# Variants of a nanobody against the lactose phosphotransferase system repressor

The target was the lactose phosphotransferase system repressor from Actinomycetes.

Target sequence: MLPVERHEAIVEAVGTAQAISTDELVRRLGVSAETVRRDLAYLEERGALRRVHGGAAAVADHRPIEPSYSERTMIRHQAKAQLARVAAGLLENGQTVIIDIGTTAVAVAQAIPRAFTGTVITPSLPVAVELADRPGIELLLAGGRVRAGDLACSNAHTKAFFTDVYADIALLGSGGVDAAAGLTDFHLDEIDVRRTIIANSARSYILADSSKLGQVAPYRVCDLSAVNGLITDQNTDPAVAAALEETGGVVMPARPASA

Starting nanobody, numbered sequentially along the chain: QVQLVESGGALVQPGGSLRLSCAASGFTFSKLFFRWYRQAPGKEREWVAGINNGRGATSYEDSVEGRFTISRDDARNTVYLQMNSLKPEDTAVYYCAAILHRGRRNYEEYWGQGTQVTVSS

Co-folded model of the target and the binder:
């Protein structure tokens, strides 16, 4: 069980019970008391719960916690690789492609077929590093202020860069994909850049595993009608799928690797 | 060759509304990105709004967001700029531009002759 999955289970258990002992968490999670105590210290530091003698208690104001970039690299690694392969399969030689930010975007860069030739534009340092020495690819890195949390540029200079470029296809991440709220995410500056990318791309596809479906992050990016499709794993959300298809978009489930 | 003809510019009072039109011909309309620019007397031309050639996603300059709406009608080969809550500083010649993207950052820009919008109190 990944630390982030264990942490989510702890927060849910504490929220439901309002207070829960270390011993009960040990029983539910099947991990050592030392592991539980370490997890509780981590979660308290981030405001997700309050430590008490022998356990943890709920806080009055709990908010979703975005894992660090390093933790997100490890979370659902195999699912991200599957999504990335579907996305890379949409690319055609000679295209101008925008690859957005996040660990899923890096997986897309890693999945680009060796034979692909074209232009790739990205505000993401890790994506740029993946593609910098790739023969056949002209790489453009959109500049600006780098935000350490996502290792990407997202300020007004970054938006201005994308105002002046046009792409055949954009491959984007999302913090949440919901039938009513649409695409949402955590950082306002990234939202402005993402909206600009979508407006200057002929086609846009969102890569989001099933953990993002039905989720609503604090800030709205756009309606589902603004994008051409959703690339997700096999466990799609029927409400999201119906809403996207109603506007003529497509849902593209990732295939198992054994195909 | 893409050809663009703007129309609908007029004299309007502050707070008024106006809709500009841009008729496009000479290329497959559905493959063109469109933008509106404006140029006030003595100032440089500035970008106002854009719309893509796919799902109709739009973007706006900060000073017009919420007041202006760019749209496209592929059946009529026409792009519109709906301008509401007009202010004297919106006075300018408004230009329609079409962008044909050919890959590898290779794109061609085509421009109309412009239409005058005057907002006077």
């Amino acid at each position: 069980m990944l630390p982030v999955e264990r942490h989510e289970a702890i927060v849910e258990a504490v929220g439901t019970a309002q207070a829960i002992s270390t011993d009960e968490l040990v029983r539910r999670l099947g991990v050592s008391a030392e592991t539980v105590r370490r997890d509780l210290a981590y979660l308290e530091e981030r405001g997700a719960l309050r430590r008490v003698h022998g356990g943890a208690a709920a806080v009055a104001d709990h908010r979703p916690i975005e894992p660090s970039y390093s933790e997100r690299t490890m979370i659902r690694h195999q699912a991200k690789a599957q999504l990335a392969r579907v996305a890379a399969g949409l690319l055609e030689n000679g295209q101008t492609v925008i690859i957005d930010i996040g660990t899923t975007a890096v997986a897309v860069a890693q999945a680009i077929p060796r034979a692909f030739t074209g232009t790739v534009i990205t505000p993401s340092l890790p994506v740029a590093v993946e593609l910098a020495d790739r023969p056949g690819i002209e790489l453009l890195l959109a500049g600006g202020r780098v935000r350490a949390g996502d290792l990407a540029c997202s300020n007004a200079h970054t938006k201005a860069f994308f105002t002046d470029v046009y792409a055949d296809i954009a491959l984007l991440g999302s913090g949440g994909v919901d039938a009513a709220a649409g695409l949402t995410d955590f950082h306002l500056d990234e939202i402005d850049v993402r909206r600009t990318i979508i407006a200057n791309s002929a086609r846009s596809y969102i890569l989001a595993d099933s953990s993002k479906l039905g989720q609503v992050a604090p800030y709205r990016v756009c309606d589902l009608s603004a994008v051409n499709g959703l690339i997700t794993d096999q466990n799609t959300d029927p409400a999201v799928a119906a809403a996207l298809e109603e506007t003529g978009g497509v849902v593209m489930p990732a295939r198992p690797a054994s195909a | 060759q893409v050809q663009l003809v703007e129309s609908g510019g007029a004299l309007v009072q502050p707070g008024g509304s106006l809709r500009l039109s841009c008729a496009a011909s000479g290329f497959t309309f559905s493959k063109l990105f469109f933008r509106w620019y404006r140029q006030a007397p003595g100032k440089e031309r500035e970008w106002v709004a854009g719309i893509n050639n796919g799902r109709g996603a739009t973007s706006y300059e900060d000073s017009v967001e919420g007041r202006f709406t760019i749209s496209r009608d592929d059946a009529r080969n026409t792009v519109y700029l709906q301008m509401n809550s007009l202010k004297p500083e919106d006075t300018a010649v408004y230009y329609c531009a079409a962008i044909l993207h050919r890959g590898r950052r290779n794109y061609e820009e085509y421009w109309g002759q412009g239409t005058q919008v005057t907002v006077s109190s």

All structures and outcomes described here were computed, and none was measured in an experiment.

Round 1. R105L and Y107T changed the binder's CDR3 loop. R105 had touched target T119 and L140, with a salt bridge to E138 and a backbone hydrogen bond to T96; Y107 had rested on target Y166. This variant was predicted to bind more strongly than the starting design and became the current lead. L105 kept only the packing, and T107 still met Y166. Leucine may have suited the nonpolar surface at L140, but neither mutation was tested alone.

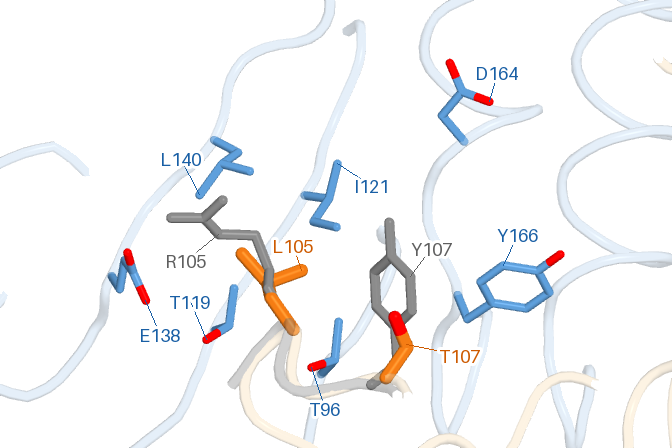
R105L and Y107T near target T119, L140 and Y166, with old side chains gray, new ones orange and target residues blue. Dashes in these pictures mark polar contacts in a single prediction; the discussion ignores those that don't recur across predictions.

Round 2. A57M enlarged a CDR2 alanine that lay against target I198. Predicted binding got worse, and the alanine stayed. Methionine reached target R195, A199 and C222 as well, but binder N52 and Y60 lost backbone hydrogen bonds to target A199 and K159, respectively. The extra bulk probably nudged the neighboring backbone out of place.

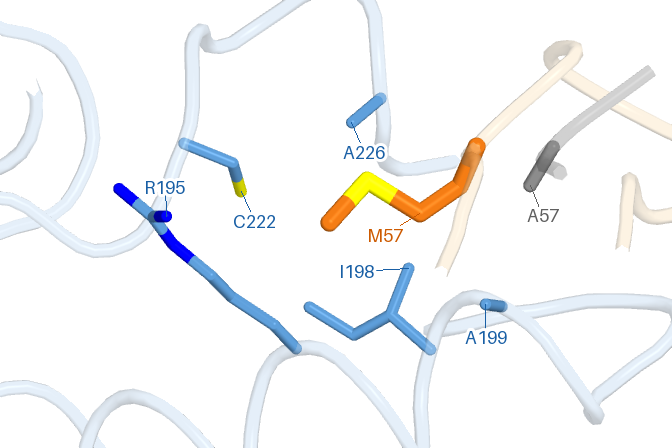
A57M beside target R195, I198, A199 and C222.

Round 3. F33M and R55Y came together. In CDR1, F33 had nestled against target Y166, N200, S201 and A202; in CDR2, R55 had lain along target A226, V227, N228 and G248, hydrogen-bonding to the T247 backbone. The binder bearing both fell far short of the current lead in the predictions. No reliable bound arrangement emerged, so contacts could not explain the loss.

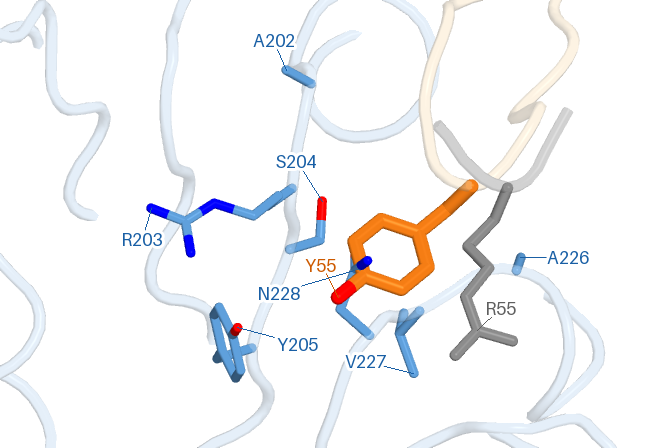
R55Y laid onto the earlier design's pose, near target A226, V227 and N228.

Round 4. R55K alone replaced the arginine lying along target A226 to N228. The variant was a stronger predicted binder and became the current lead. Lysine kept that packing and the hydrogen bond to the target T247 backbone, giving up only G248. A smaller cationic group may have fitted more easily, although the contacts showed no clear reason for the gain.

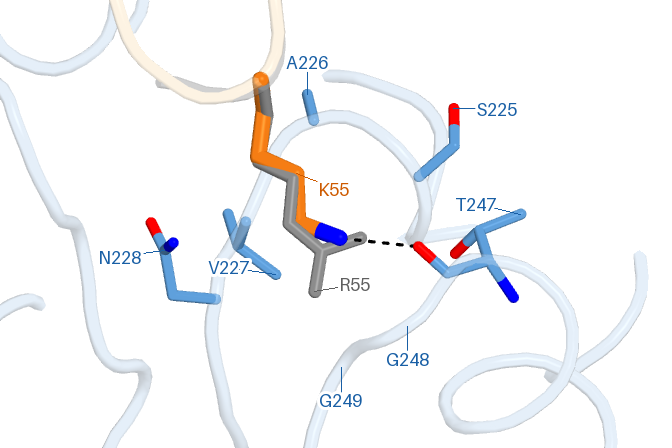
R55K beside target A226, N228, T247 and G248.

Round 5. K55S shortened the lysine that reached target T247, while S59T altered a CDR2 serine that grazed target R195, T196 and A199. Modelled binding became much worse. T59 settled against A199; S55 touched only target A226, bonding to its backbone. Binder N52 and Y60 also lost backbone hydrogen bonds. Serine was plausibly too short for this stretch, though S59T may have shared the cost.

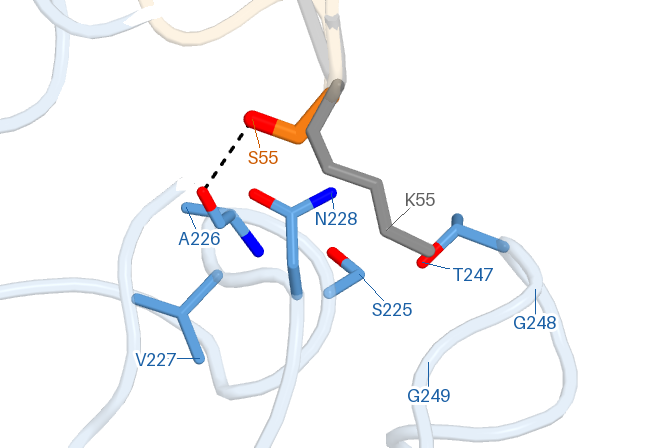
K55S near target A226, V227, N228 and T247.

Round 6. F33M and A57M replaced the ring on target Y166 and the methyl group on target I198. The binder bearing them was predicted to underperform the current lead by a wide margin. It could not be placed on the target with confidence. A57M alone had cost an earlier lead less, which suggested that losing the ring added to the damage.

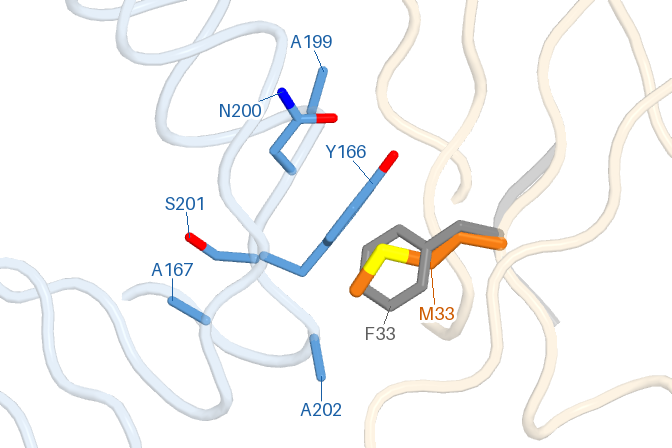
F33M near target Y166, N200, S201 and A202.

Round 7. N52D and G54P changed CDR2, where N52 had touched target A199 and hydrogen-bonded to the backbone of I198 and S201, and G54 had brushed target A202. This variant was a far weaker predicted binder than the current lead, with no dependable binding geometry. Aspartate cannot ordinarily donate hydrogen bonds to backbone carbonyls, and proline restricts a loop, so either could have been responsible.

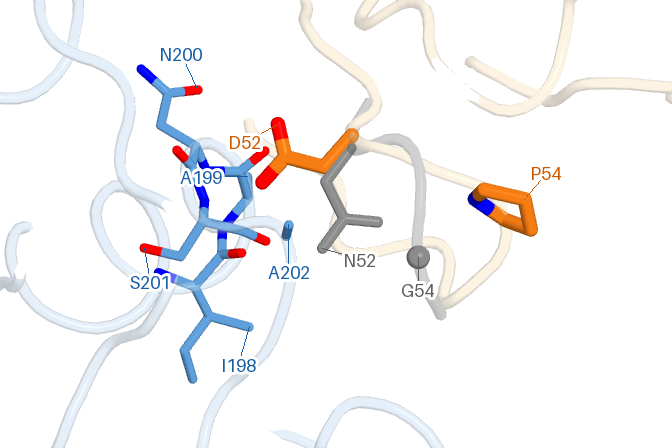
N52D and G54P laid onto the earlier design's pose, beside target I198 to A202.

Round 8. F33Y added a hydroxyl to the ring against target Y166 and N200 to A202, and K55R restored arginine beside target A226 to N228. Computed binding got much worse, and the binder's position was uncertain. Arginine had been compatible with a defined interface before, so the hydroxyl may have lacked room, but it was not tested separately.

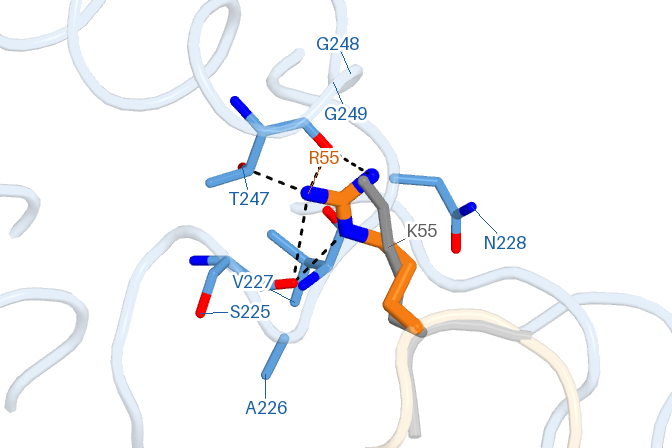
K55R near target A226, N228 and T247.

Round 9. F34M changed a CDR1 residue with no lasting target contact. R104G removed a CDR3 side chain that touched target G94, at a position whose backbone bonded to target T96. The binder bearing both outperformed the current lead in the predictions and replaced it. G104 kept the backbone bond, and M34 likewise made no steady contact. The contacts left the gain unexplained; easier loop geometry or better internal packing was possible.

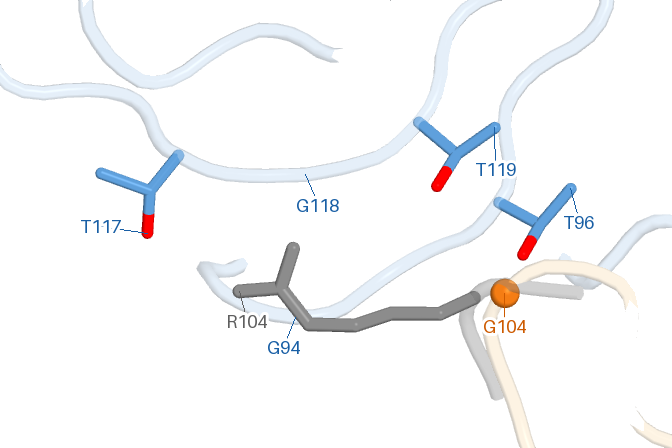
R104G beside target G94, T96 and G118.

Round 10. F33N and R35F altered two CDR1 residues lying against target Y166. R35 had also hydrogen-bonded to that tyrosine and the target T163 backbone, and formed a salt bridge with D164. The variant was expected to bind far more weakly than the current lead. No trustworthy complex emerged. Swapping the aromatic and polar characters of these positions presumably mismatched them with their partners.

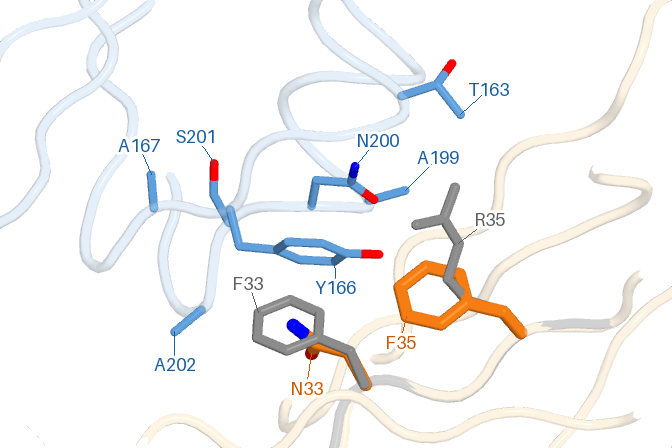
F33N and R35F laid onto the earlier design's pose, near target T163, Y166 and N200.

Round 11. K55L replaced the lysine that ran along target A226 to N228 and bonded to the T247 backbone. Predicted binding fell sharply, leaving no well-defined complex. Leucine is shorter, branched and unable to hydrogen-bond through its side chain, so the site appeared to need reach and a polar tip.

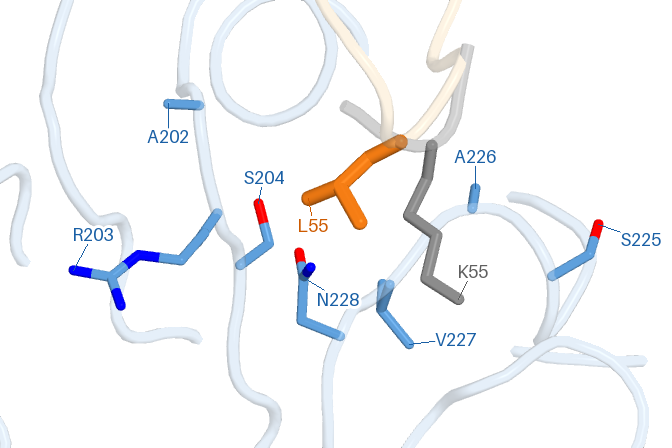
K55L laid onto the earlier design's pose, near target A226, V227 and N228.

Round 12. F33L and A57I put branched aliphatic groups where phenylalanine had met target Y166 and alanine had met target I198. The binder bearing them trailed far behind the current lead in computed binding. Its placement was unresolved. Loss of the flat ring and crowding at position 57 were both plausible causes.

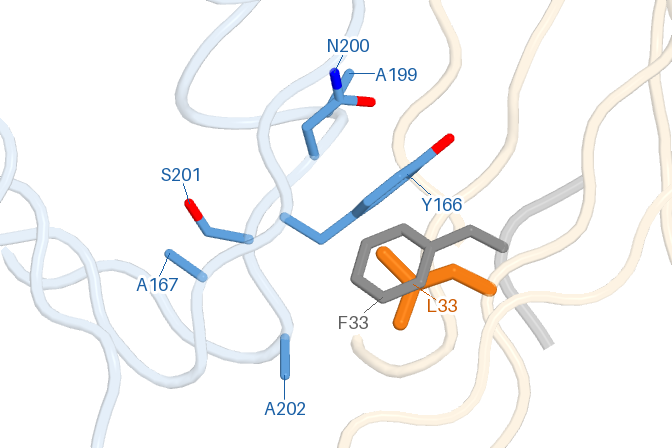
F33L near target Y166, N200 and A202.

Round 13. N52P removed the amide bonded to the backbone of target I198 and S201, and L105W enlarged the leucine on target L140. This variant was a much weaker predicted binder than the current lead. The nanobody shifted: P52 only skimmed the surface, W105 lay on target F161 and V165, and binder R35 and W47 left target T163. New contacts elsewhere apparently could not make up for the lost anchors.

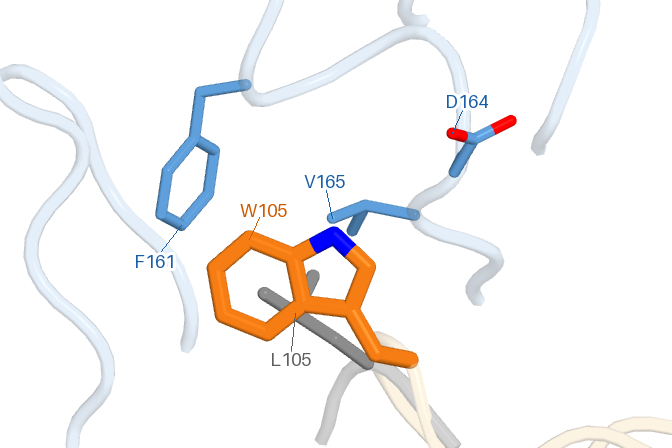
L105W near target F161, D164 and V165, with the old binder laid onto the new pose.

Round 14. N53P changed a CDR2 residue that lightly touched target A202, and G104R restored arginine where the binder's backbone bonded to target T96. Modelled binding got far worse. P53 pressed against A202 and R104 kept the bond, but binder R35 traded its hydrogen bonds with target T163 and Y166 for ones with A199 and N200. That rearrangement may have been costly, whichever mutation caused it.

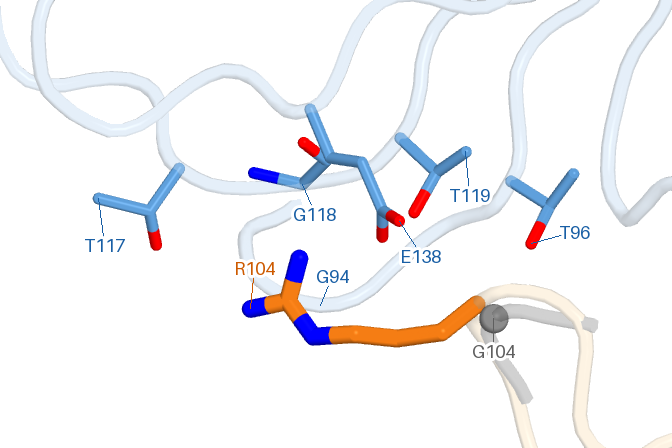
G104R beside target G94, T96 and E138.

Round 15. K55L removed the amine bonded to target T247, while H101I replaced a CDR3 histidine that touched target Y166 and A167 and bonded to the Y166 backbone. The binder bearing both was predicted to underperform the current lead severely. L55 still lay along target A226 to N228 and I101 on Y166, but both hydrogen bonds were gone. Nonpolar contact alone seemed insufficient, though K55L had already been very costly by itself.

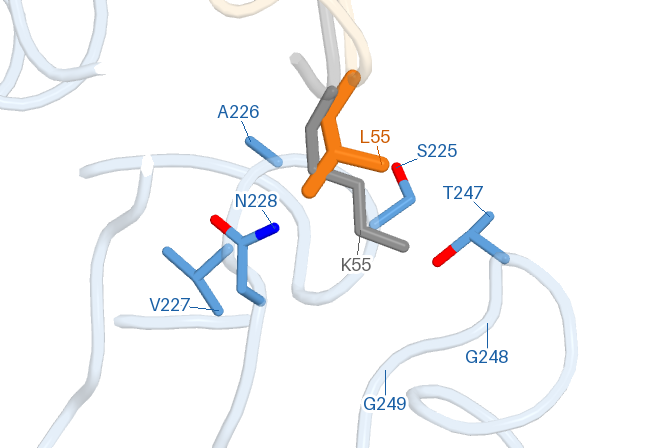
K55L beside target A226, N228 and T247.

Round 16. I99V trimmed one carbon from a CDR3 residue resting on target Y166. The variant was about equal to the current lead in predicted binding, and isoleucine was retained. Valine still reached the tyrosine, which suggested that the extra carbon contributed little.

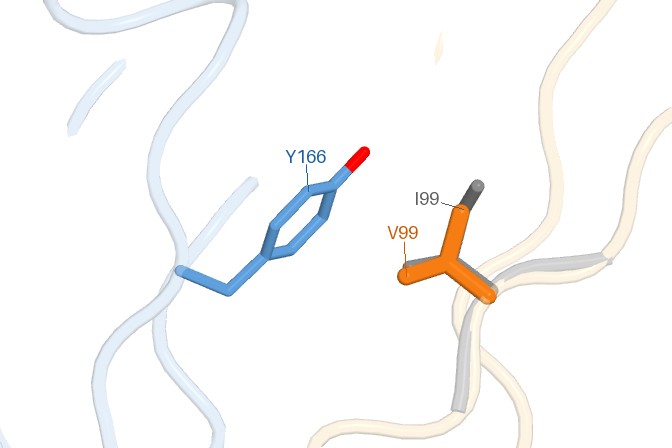
I99V against target Y166.

The best design overall came from round 9 and carried F34M, R55K, R104G, R105L and Y107T. It was predicted to bind far better than the starting nanobody, with a confidently modelled interface.

Final sequence: QVQLVESGGALVQPGGSLRLSCAASGFTFSKLFMRWYRQAPGKEREWVAGINNGKGATSYEDSVEGRFTISRDDARNTVYLQMNSLKPEDTAVYYCAAILHRGGLNTEEYWGQGTQVTVSS

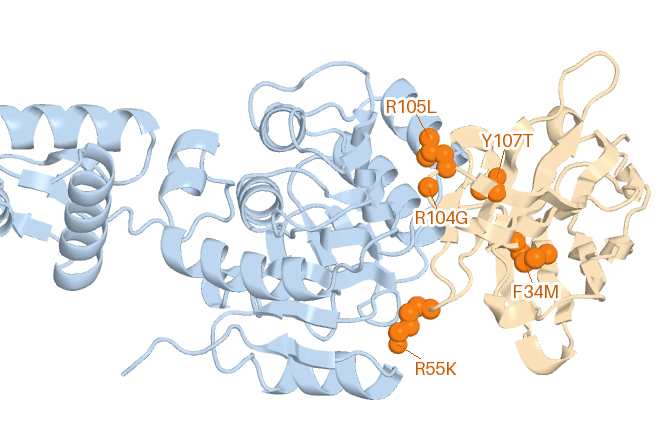
The final complex, with the target pale blue, the binder pale orange and side chains that differ from the start as orange spheres.

The predictions favored a binder that surrounded target Y166 with phenylalanine at 33, arginine at 35, histidine at 101, and isoleucine or valine at 99. They also favored hydrogen bonds to the target's backbone, supplied by binder R35, N52, K55 and H101. Position 55 gave the clearest evidence: a long, cationic donor suited it, lysine more than arginine. Positions 33, 35, 52 and 101 changed only in double mutants, so their individual importance remained an inference. In the framework, W47 met target T163, while D62 and E65 paired with target K159 and R195; none of these was varied.

Elsewhere, the predictions favored a small residue at binder position 57, leucine at 105 together with threonine at 107, and methionine at 34 together with glycine at 104. They disfavored bulk at 57, an uncharged residue at 55, and every combination that replaced F33 or put proline at 52, 53 or 54. Extra packing brought no predicted benefit when existing hydrogen bonds were lost around it.